User: A tyrosine on one strand of 5-formyltetrahydrofolate cyclo-ligase from Planococcaceae meets all three CDR loops of a nanobody. What happens when that binder is altered?

Target: MDKSSQRKDMITQLKAMDSEEHREKSDSIIKFFLEDEAFQQAEVIGLTISAFPEVDTRRLIEECWKAGKKTAIPKCEPLSRGMAFRMIEDFSQLETVYMKLLEPIIEKTELVEPEQIDLLIVPGVVFSHDGYRIGFGGGYYDRYLTKYTGPTRSLAFAAQLCESVPVESHDIPVQRIYTEYGCSETKQVDR

Starting nanobody: QVKLQESGGGLVQPGGSLRLSCASSVPVSRMYVMGWYRQAPGKQRELVAGITYRGKTAYADSVKGRFTISRDDAKNTVFLQMNSLTTEDTAVYYCNAMRMEGRLAEDYWGQGTQVTVSS

Predicted starting complex, target first:
Amino acid sequence: MDKSSQRKDMITQLKAMDSEEHREKSDSIIKFFLEDEAFQQAEVIGLTISAFPEVDTRRLIEECWKAGKKTAIPKCEPLSRGMAFRMIEDFSQLETVYMKLLEPIIEKTELVEPEQIDLLIVPGVVFSHDGYRIGFGGGYYDRYLTKYTGPTRSLAFAAQLCESVPVESHDIPVQRIYTEYGCSETKQVDR
Amino acid sequence: QVKLQESGGGLVQPGGSLRLSCASSVPVSRMYVMGWYRQAPGKQRELVAGITYRGKTAYADSVKGRFTISRDDAKNTVFLQMNSLTTEDTAVYYCNAMRMEGRLAEDYWGQGTQVTVSS
Repeated sequence: MDKSSQRKDMITQLKAMDSEEHREKSDSIIKFFLEDEAFQQAEVIGLTISAFPEVDTRRLIEECWKAGKKTAIPKCEPLSRGMAFRMIEDFSQLETVYMKLLEPIIEKTELVEPEQIDLLIVPGVVFSHDGYRIGFGGGYYDRYLTKYTGPTRSLAFAAQLCESVPVESHDIPVQRIYTEYGCSETKQVDR
Repeated sequence: QVKLQESGGGLVQPGGSLRLSCASSVPVSRMYVMGWYRQAPGKQRELVAGITYRGKTAYADSVKGRFTISRDDAKNTVFLQMNSLTTEDTAVYYCNAMRMEGRLAEDYWGQGTQVTVSS
């Protein structure tokens, strides 16, 4: 099965979750993530503004602010296919662009360089237990991870974990995945 | 399912012109970005020109001033006007489109059309 079909199948499966289940699982994932030592030490967190059926990151952003942490949100660049993170302190610093995508307003935000992000939360649609992922397409995080060298985490529903995903030689795995059951069990890869 | 079909390639003398067309099975006005890429023998595929959903354009340095990308929403077609062609422009030219739905991004590629610049 190709990546495009796997993405669509997973998104369809996640959309079947009712709103209460989605909220409860997202809350559990966040609860476990808030105990992460890299998160507790980080001052600047890079992450996305989620949309259903993704794990709900809006509460996580609010928790970051309550803890005195700063949040950097990506803005995509269509022509270069890159993305740049920008600091936000309030949801009013976001605007709706292309087909309901939420992005930072350039005039109200400051650019954040990769070296300024202490912890990056990397989105994905399907994950392997050893941290490889099928992303949302477009390769934005694959390109960004060539420049970002700090700690990485992902937030995922347990249903998003699979035995394996297609891996190419330059793919960069995330270091830790949190699900509604906690930090996902990591198997050492043997032959 | 989005399909892209290139046309307009062929053999042309140096200094000549060609116009490539990329017909889309879905509205081109709804693409996040569309563009033309090219691949010469033994080389990697490279971006030639791009156009965004807002109509902003960008060009590779090697083609600036000679090539123009444009979009016709009524015909669901993106064009590449290529003027002042040189032998270094010889390549297979591919149409690309990215469509986004929320965060999901899907890339679509045409089959390519050959452009040969030769005396």

Model: That tyrosine is the target's Y98, with each chain numbered sequentially rather than by an antibody scheme. All structures and binding effects here come from calculation, not experiment.

User: What do G50P in CDR2 and M100R in CDR3 do?

Model: Computed binding goes up, making this variant the current lead. Proline rests against the target's L79, which glycine only grazed. Arginine keeps methionine's contact with target Y98 but loses its backbone hydrogen bond, while binder E106 gains a hydrogen bond to target S4. Either substitution could be responsible.

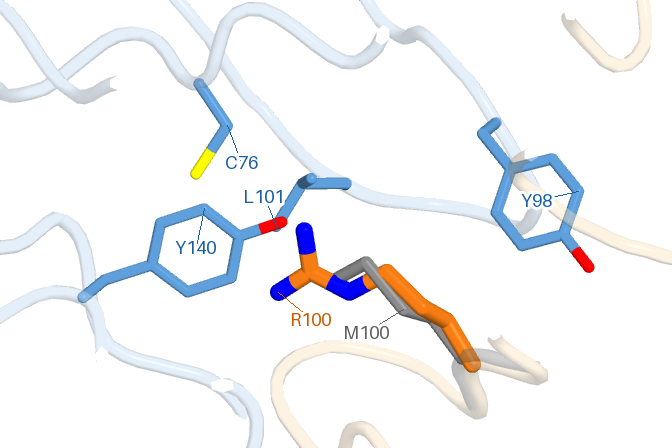
M100R near target Y98 and L101, with the old side chain gray, the new one orange and target residues blue. In every panel, a dashed line is a polar contact in that particular model; the text follows the consensus of the predictions, so the two can differ.

User: And M31L, P50G and R54K?

Model: Predicted binding is about the same, so the current lead stays. CDR1 position 31 still just brushes target Y98, and position 54 has no steady partner. Restoring glycine loosens the contact with target L79, suggesting that proline adds little here.

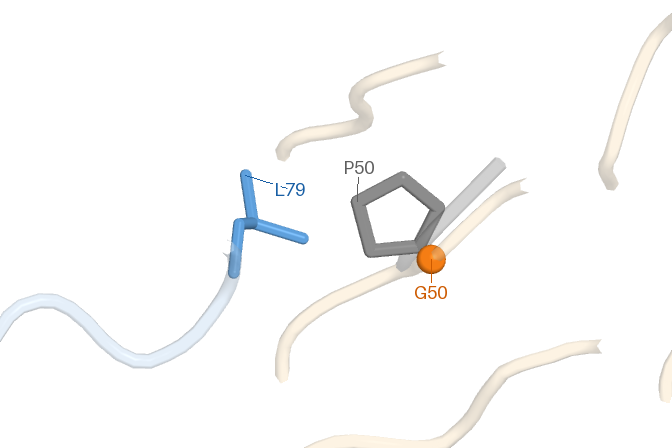
P50G beside target L79.

User: What about V33Y, L104R and D107Q?

Model: They are expected to reduce affinity sharply. Position 33 shifts from target P78 to R81, while glutamine gives up aspartate's salt bridge to R81. In CDR3, arginine loses leucine's packing with target R7 and F136, and its positive charge may suit the neighborhood of R7 and K8 poorly.

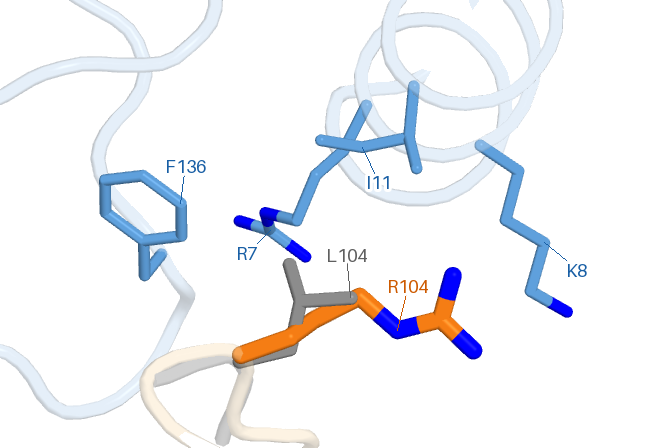
L104R among target R7, K8, I11 and F136.

User: How do R103M and D107H fare?

Model: Predicted binding is weaker. Methionine still touches target E54 and F136, but cannot reproduce arginine's salt bridge to E54 or hydrogen bond to the I49 backbone. Histidine trades the salt bridge with target R81 for a hydrogen bond to the G137 backbone. Either polar loss could matter.

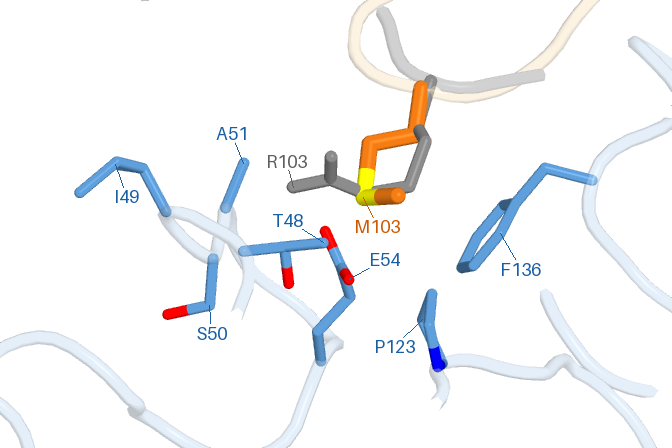
R103M near target I49, E54 and F136.

User: What of L104F with D107G?

Model: Computed binding goes down. Phenylalanine keeps leucine's contacts with target R7 and F136 and adds I11, whereas glycine has no side chain to pair with target R81. That missing salt bridge is the likelier cause.

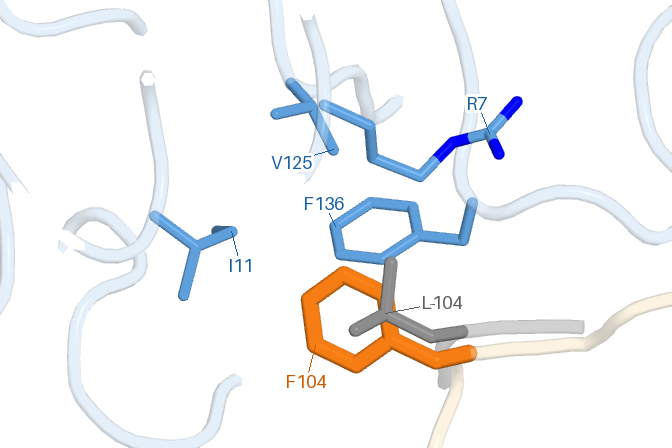
L104F beside target R7, I11 and F136.

User: And E101R with R103F?

Model: This pair is expected to reduce affinity. Binder position 101 has no steady contact before or after. Phenylalanine lies against target I11, P53 and F136 but abandons I49 and E54, so nonpolar packing seems a poor replacement for arginine's polar bonds.

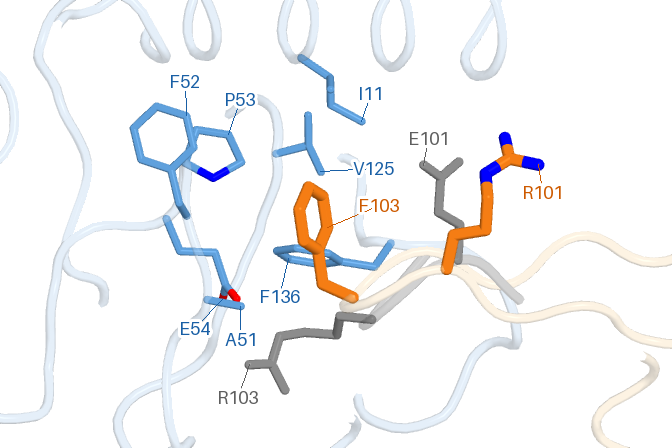
R103F and E101R, with target I11, P53, E54 and F136.

User: What happens with Y32V and Y53V?

Model: Computed binding hardly moves, and neither is kept. V32 still contacts target P78 and Y98, while V53 loses touch with Y98. The backbone hydrogen bonds from binder positions 30 and 32 to Y98 disappear, but binder G102 forms one, perhaps compensating.

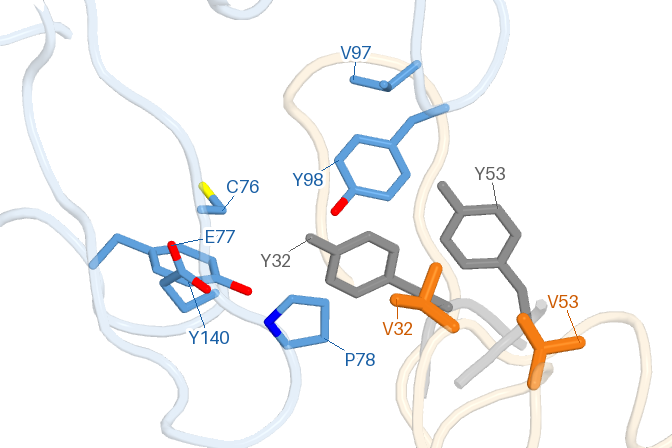
Y32V and Y53V around target P78, V97 and Y98.

User: How about M31L, K56R and M98L?

Model: Predicted affinity is essentially unchanged, leaving the current lead in place. Arginine forms a salt bridge with target E77 and leans on L79, which lysine only skimmed. Binder L98 keeps target R81 but loses Y140, and position 31 remains peripheral. Gain and loss may cancel.

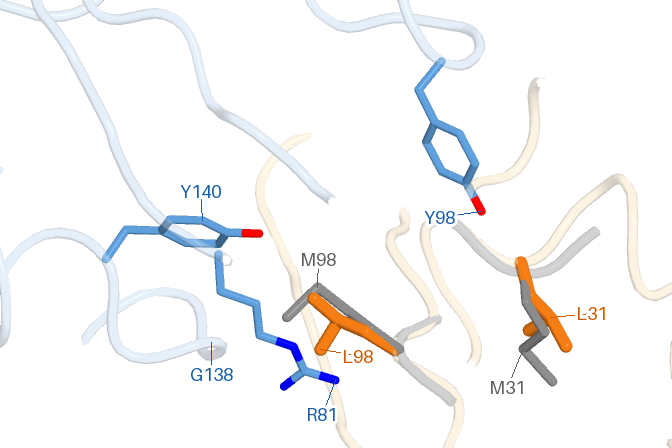
M98L and M31L, with target R81, Y98 and Y140.

User: And Y32V with R100M?

Model: Computed binding drops. Both new side chains keep the old packing partners, but binder positions 30 and 32 lose their backbone hydrogen bonds to target Y98. Since Y32V was tolerated alongside Y53V, losing arginine may be the cost, though its own contacts do not show why.

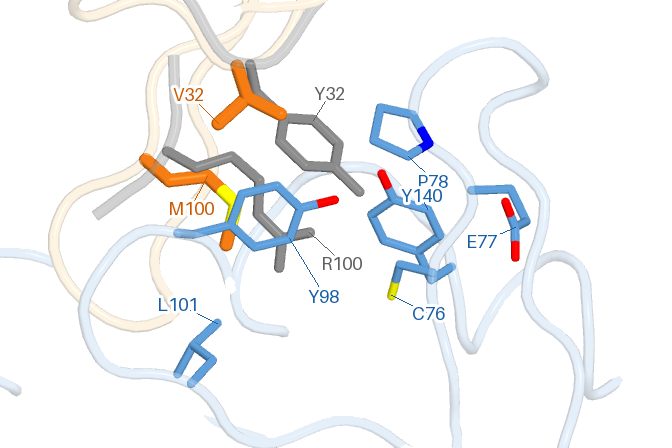
Y32V and R100M near target P78, Y98 and L101.

User: What do Y53R, K56R and R103N give?

Model: Predicted binding is stronger, and this becomes the current lead. R53 keeps contact with target Y98 and adds a hydrogen bond to the V97 backbone, while R56 pairs with target E77. Asparagine hydrogen-bonds to target E54 and the I49 backbone and still touches F136, so position 103 apparently needs no positive charge. The credit cannot be divided among them.

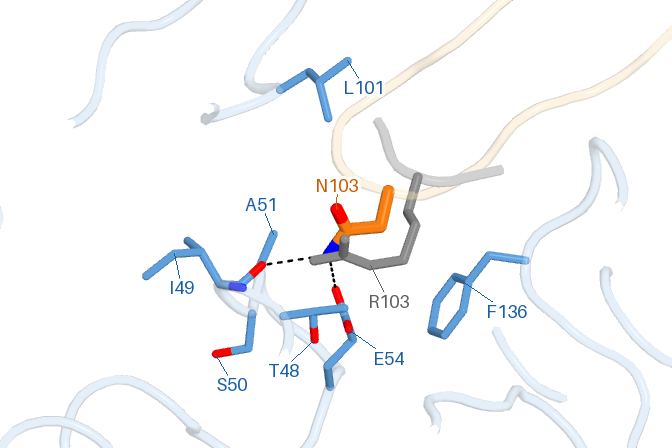
R103N beside target I49, E54 and F136.

User: What about M31L, P50F and R100L?

Model: Computed binding falls steeply. With no reliable pose, the new contacts are unknown. M31L was tolerated earlier, so suspicion falls on the bulky ring replacing proline beside target L79, or on removing arginine from target Y98 and L101.

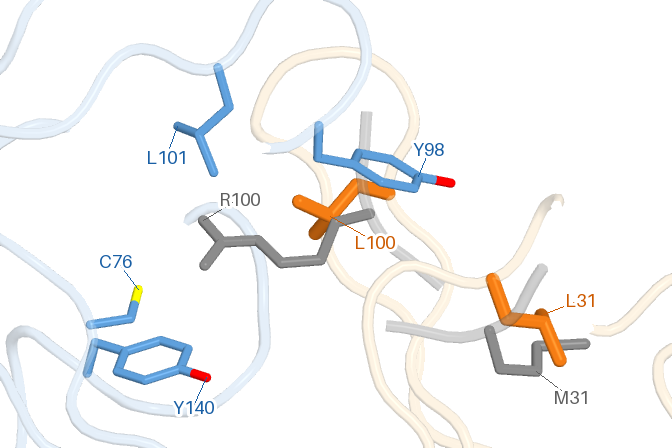
R100L and M31L, with target Y98, L101 and Y140.

User: And P50S, R100V and L104Y?

Model: Predicted binding is much weaker. Serine stays against target L79 and hydrogen-bonds to its backbone, valine retains target Y98 and L101, and tyrosine exchanges target R7 for I11. Binder M98 loses target Y140, but these modest shifts do not explain so large a drop.

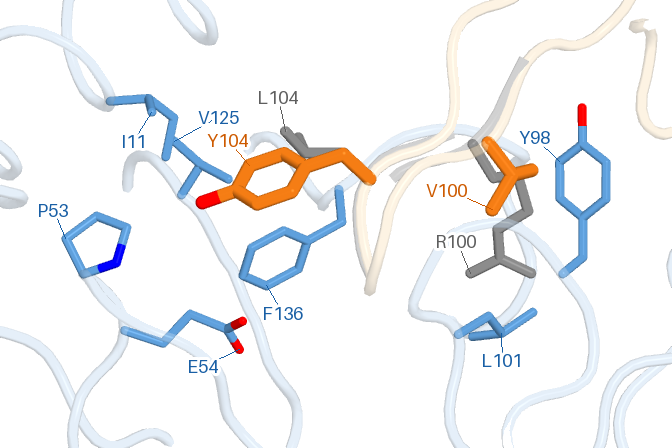
R100V and L104Y, with target I11, Y98, L101 and F136.

User: How does T52D with R53Y do?

Model: It is expected to enhance affinity and takes over as the current lead. The restored tyrosine keeps the hydrogen bond to the target's V97 backbone and lies against V97 as well as Y98, possibly a snugger fit. Aspartate retains threonine's contacts with target P78 and L79. Its position near the like-charged target E77 offers no obvious benefit.

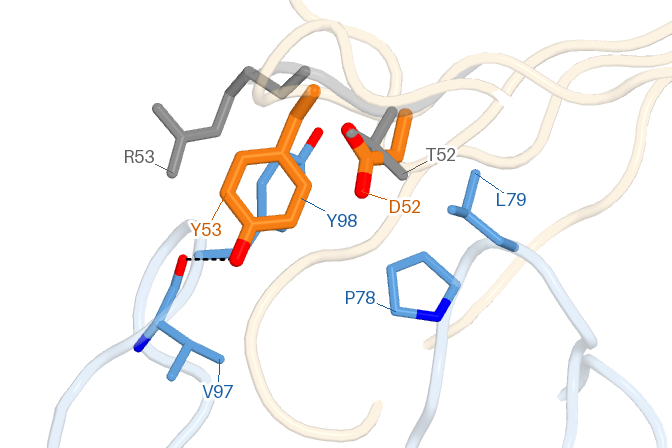
R53Y and T52D by target P78, L79, V97 and Y98.

User: What of P50F with N103V?

Model: Computed binding goes down a long way. Phenylalanine only grazes target L79 and R81, where proline sat against L79. Valine keeps target F136 but cannot form asparagine's hydrogen bonds to I49 and E54. Poor fit and lost polar bonds may both contribute.

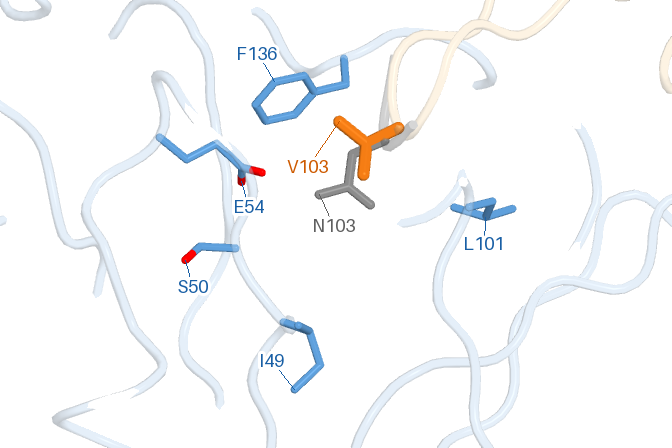
N103V near target I49, E54 and F136.

User: And D52F with G102L?

Model: A large reduction in affinity is expected. Phenylalanine keeps target P78 but loses L79. Leucine touches target A51 and gives up glycine's backbone hydrogen bond with target M99. Glycine permits backbone shapes that leucine disfavors, which may matter in this loop.

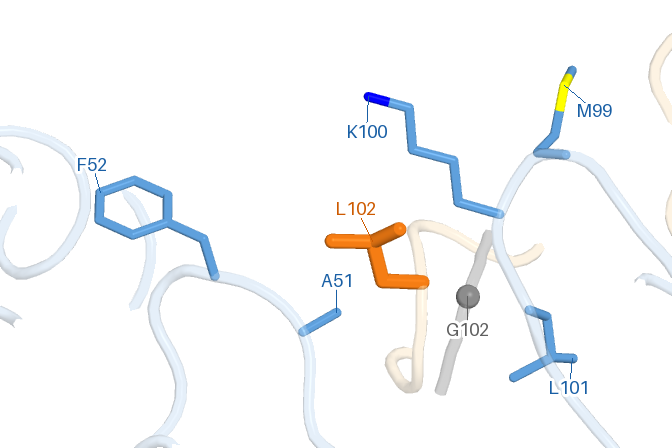
G102L near target A51, M99 and K100.

User: What do M98I and R100K do?

Model: Predicted binding weakens. Isoleucine contacts target R81 instead of Y140, and lysine keeps target Y98 but loses L101. The salt bridges from binder E106 and D107 to target K8 and R81 also vanish. Even these conservative substitutions appear to unsettle CDR3.

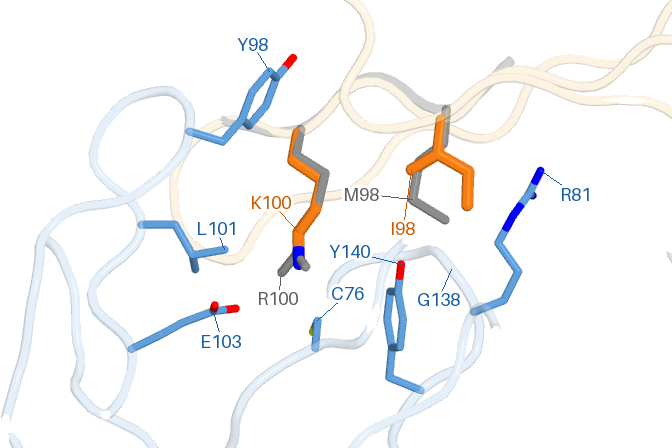
R100K and M98I, with target R81, Y98, L101 and Y140.

User: How about V33H, R100F and N103E?

Model: Computed binding goes down heavily. Histidine trades valine's packing on target P78 for hydrogen bonds to the P78 and L79 backbone, and phenylalanine keeps target Y98 and L101. Glutamate loses asparagine's bonds to target I49 and E54, plausibly because E54 repels it.

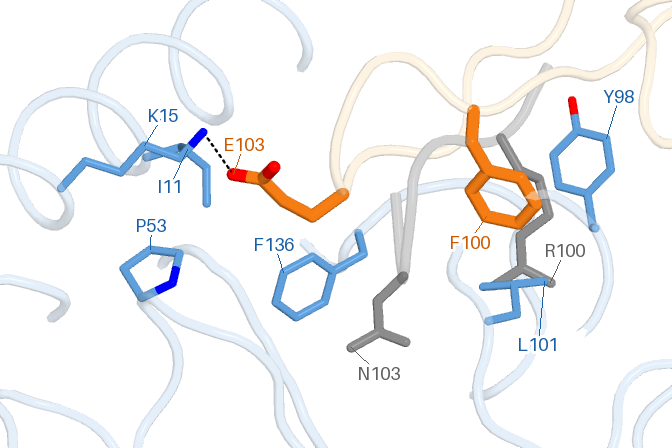
N103E and R100F near target I11, Y98, L101 and F136, with the old binder laid onto the new pose.

User: And M31N with R56L?

Model: Predicted binding is far weaker. Asparagine reaches target M99, but leucine loses arginine's salt bridge with target E77 and its contact with L79. CDR1 also loses its backbone hydrogen bonds to target Y98. Removing R56 may leave binder D52's charge unbalanced beside E77, although M31N could share the blame.

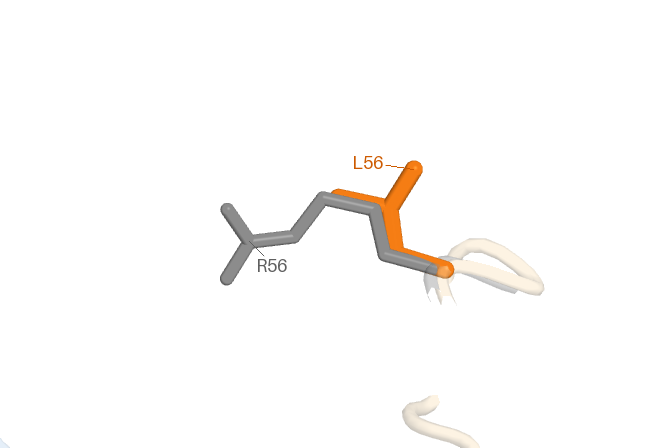
R56L with the old binder laid onto the new pose and no target residue close enough to draw.

User: Which design comes out best, and what does this target want?

Model: The best carries G50P, T52D, K56R, M100R and R103N. Its modelled interface is confident, and its predicted binding is much stronger than the starting nanobody's.

Final nanobody: QVKLQESGGGLVQPGGSLRLSCASSVPVSRMYVMGWYRQAPGKQRELVAPIDYRGRTAYADSVKGRFTISRDDAKNTVFLQMNSLTTEDTAVYYCNAMRREGNLAEDYWGQGTQVTVSS

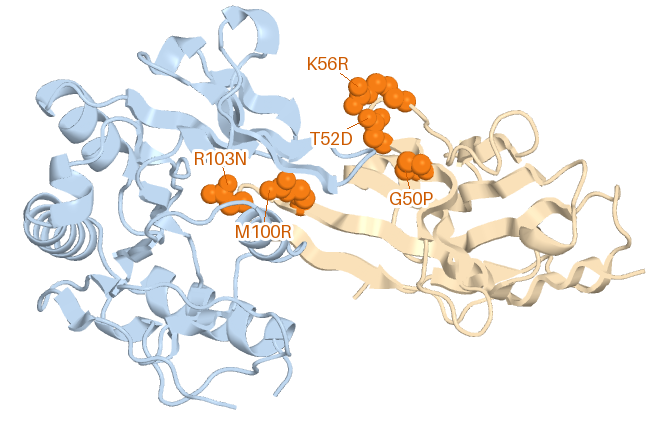
The whole complex, with the target pale blue, the binder pale orange and side chains that differ from the start as orange spheres.

Because substitutions came in groups, the preferences are inferences. The predictions favor surrounding target Y98 with the CDR1 backbone, a tyrosine at binder position 53 and an arginine at 100. Along target E77 to L79, they favor compact side chains at binder positions 33, 50 and 52, with arginine at 56 for the salt bridge.

In CDR3, they favor methionine at 98 against target Y140, glycine at 102, and a hydrogen-bond donor such as asparagine at 103 for target I49 and E54. Leucine at 104 suits target R7 and F136, while the acidic E106 and D107 complement target K8 and R81.

The predictions argue against bulky rings at binder positions 33, 50 and 52, nonpolar or acidic side chains at 103, replacing R100, and removing the charge at 56 or 107.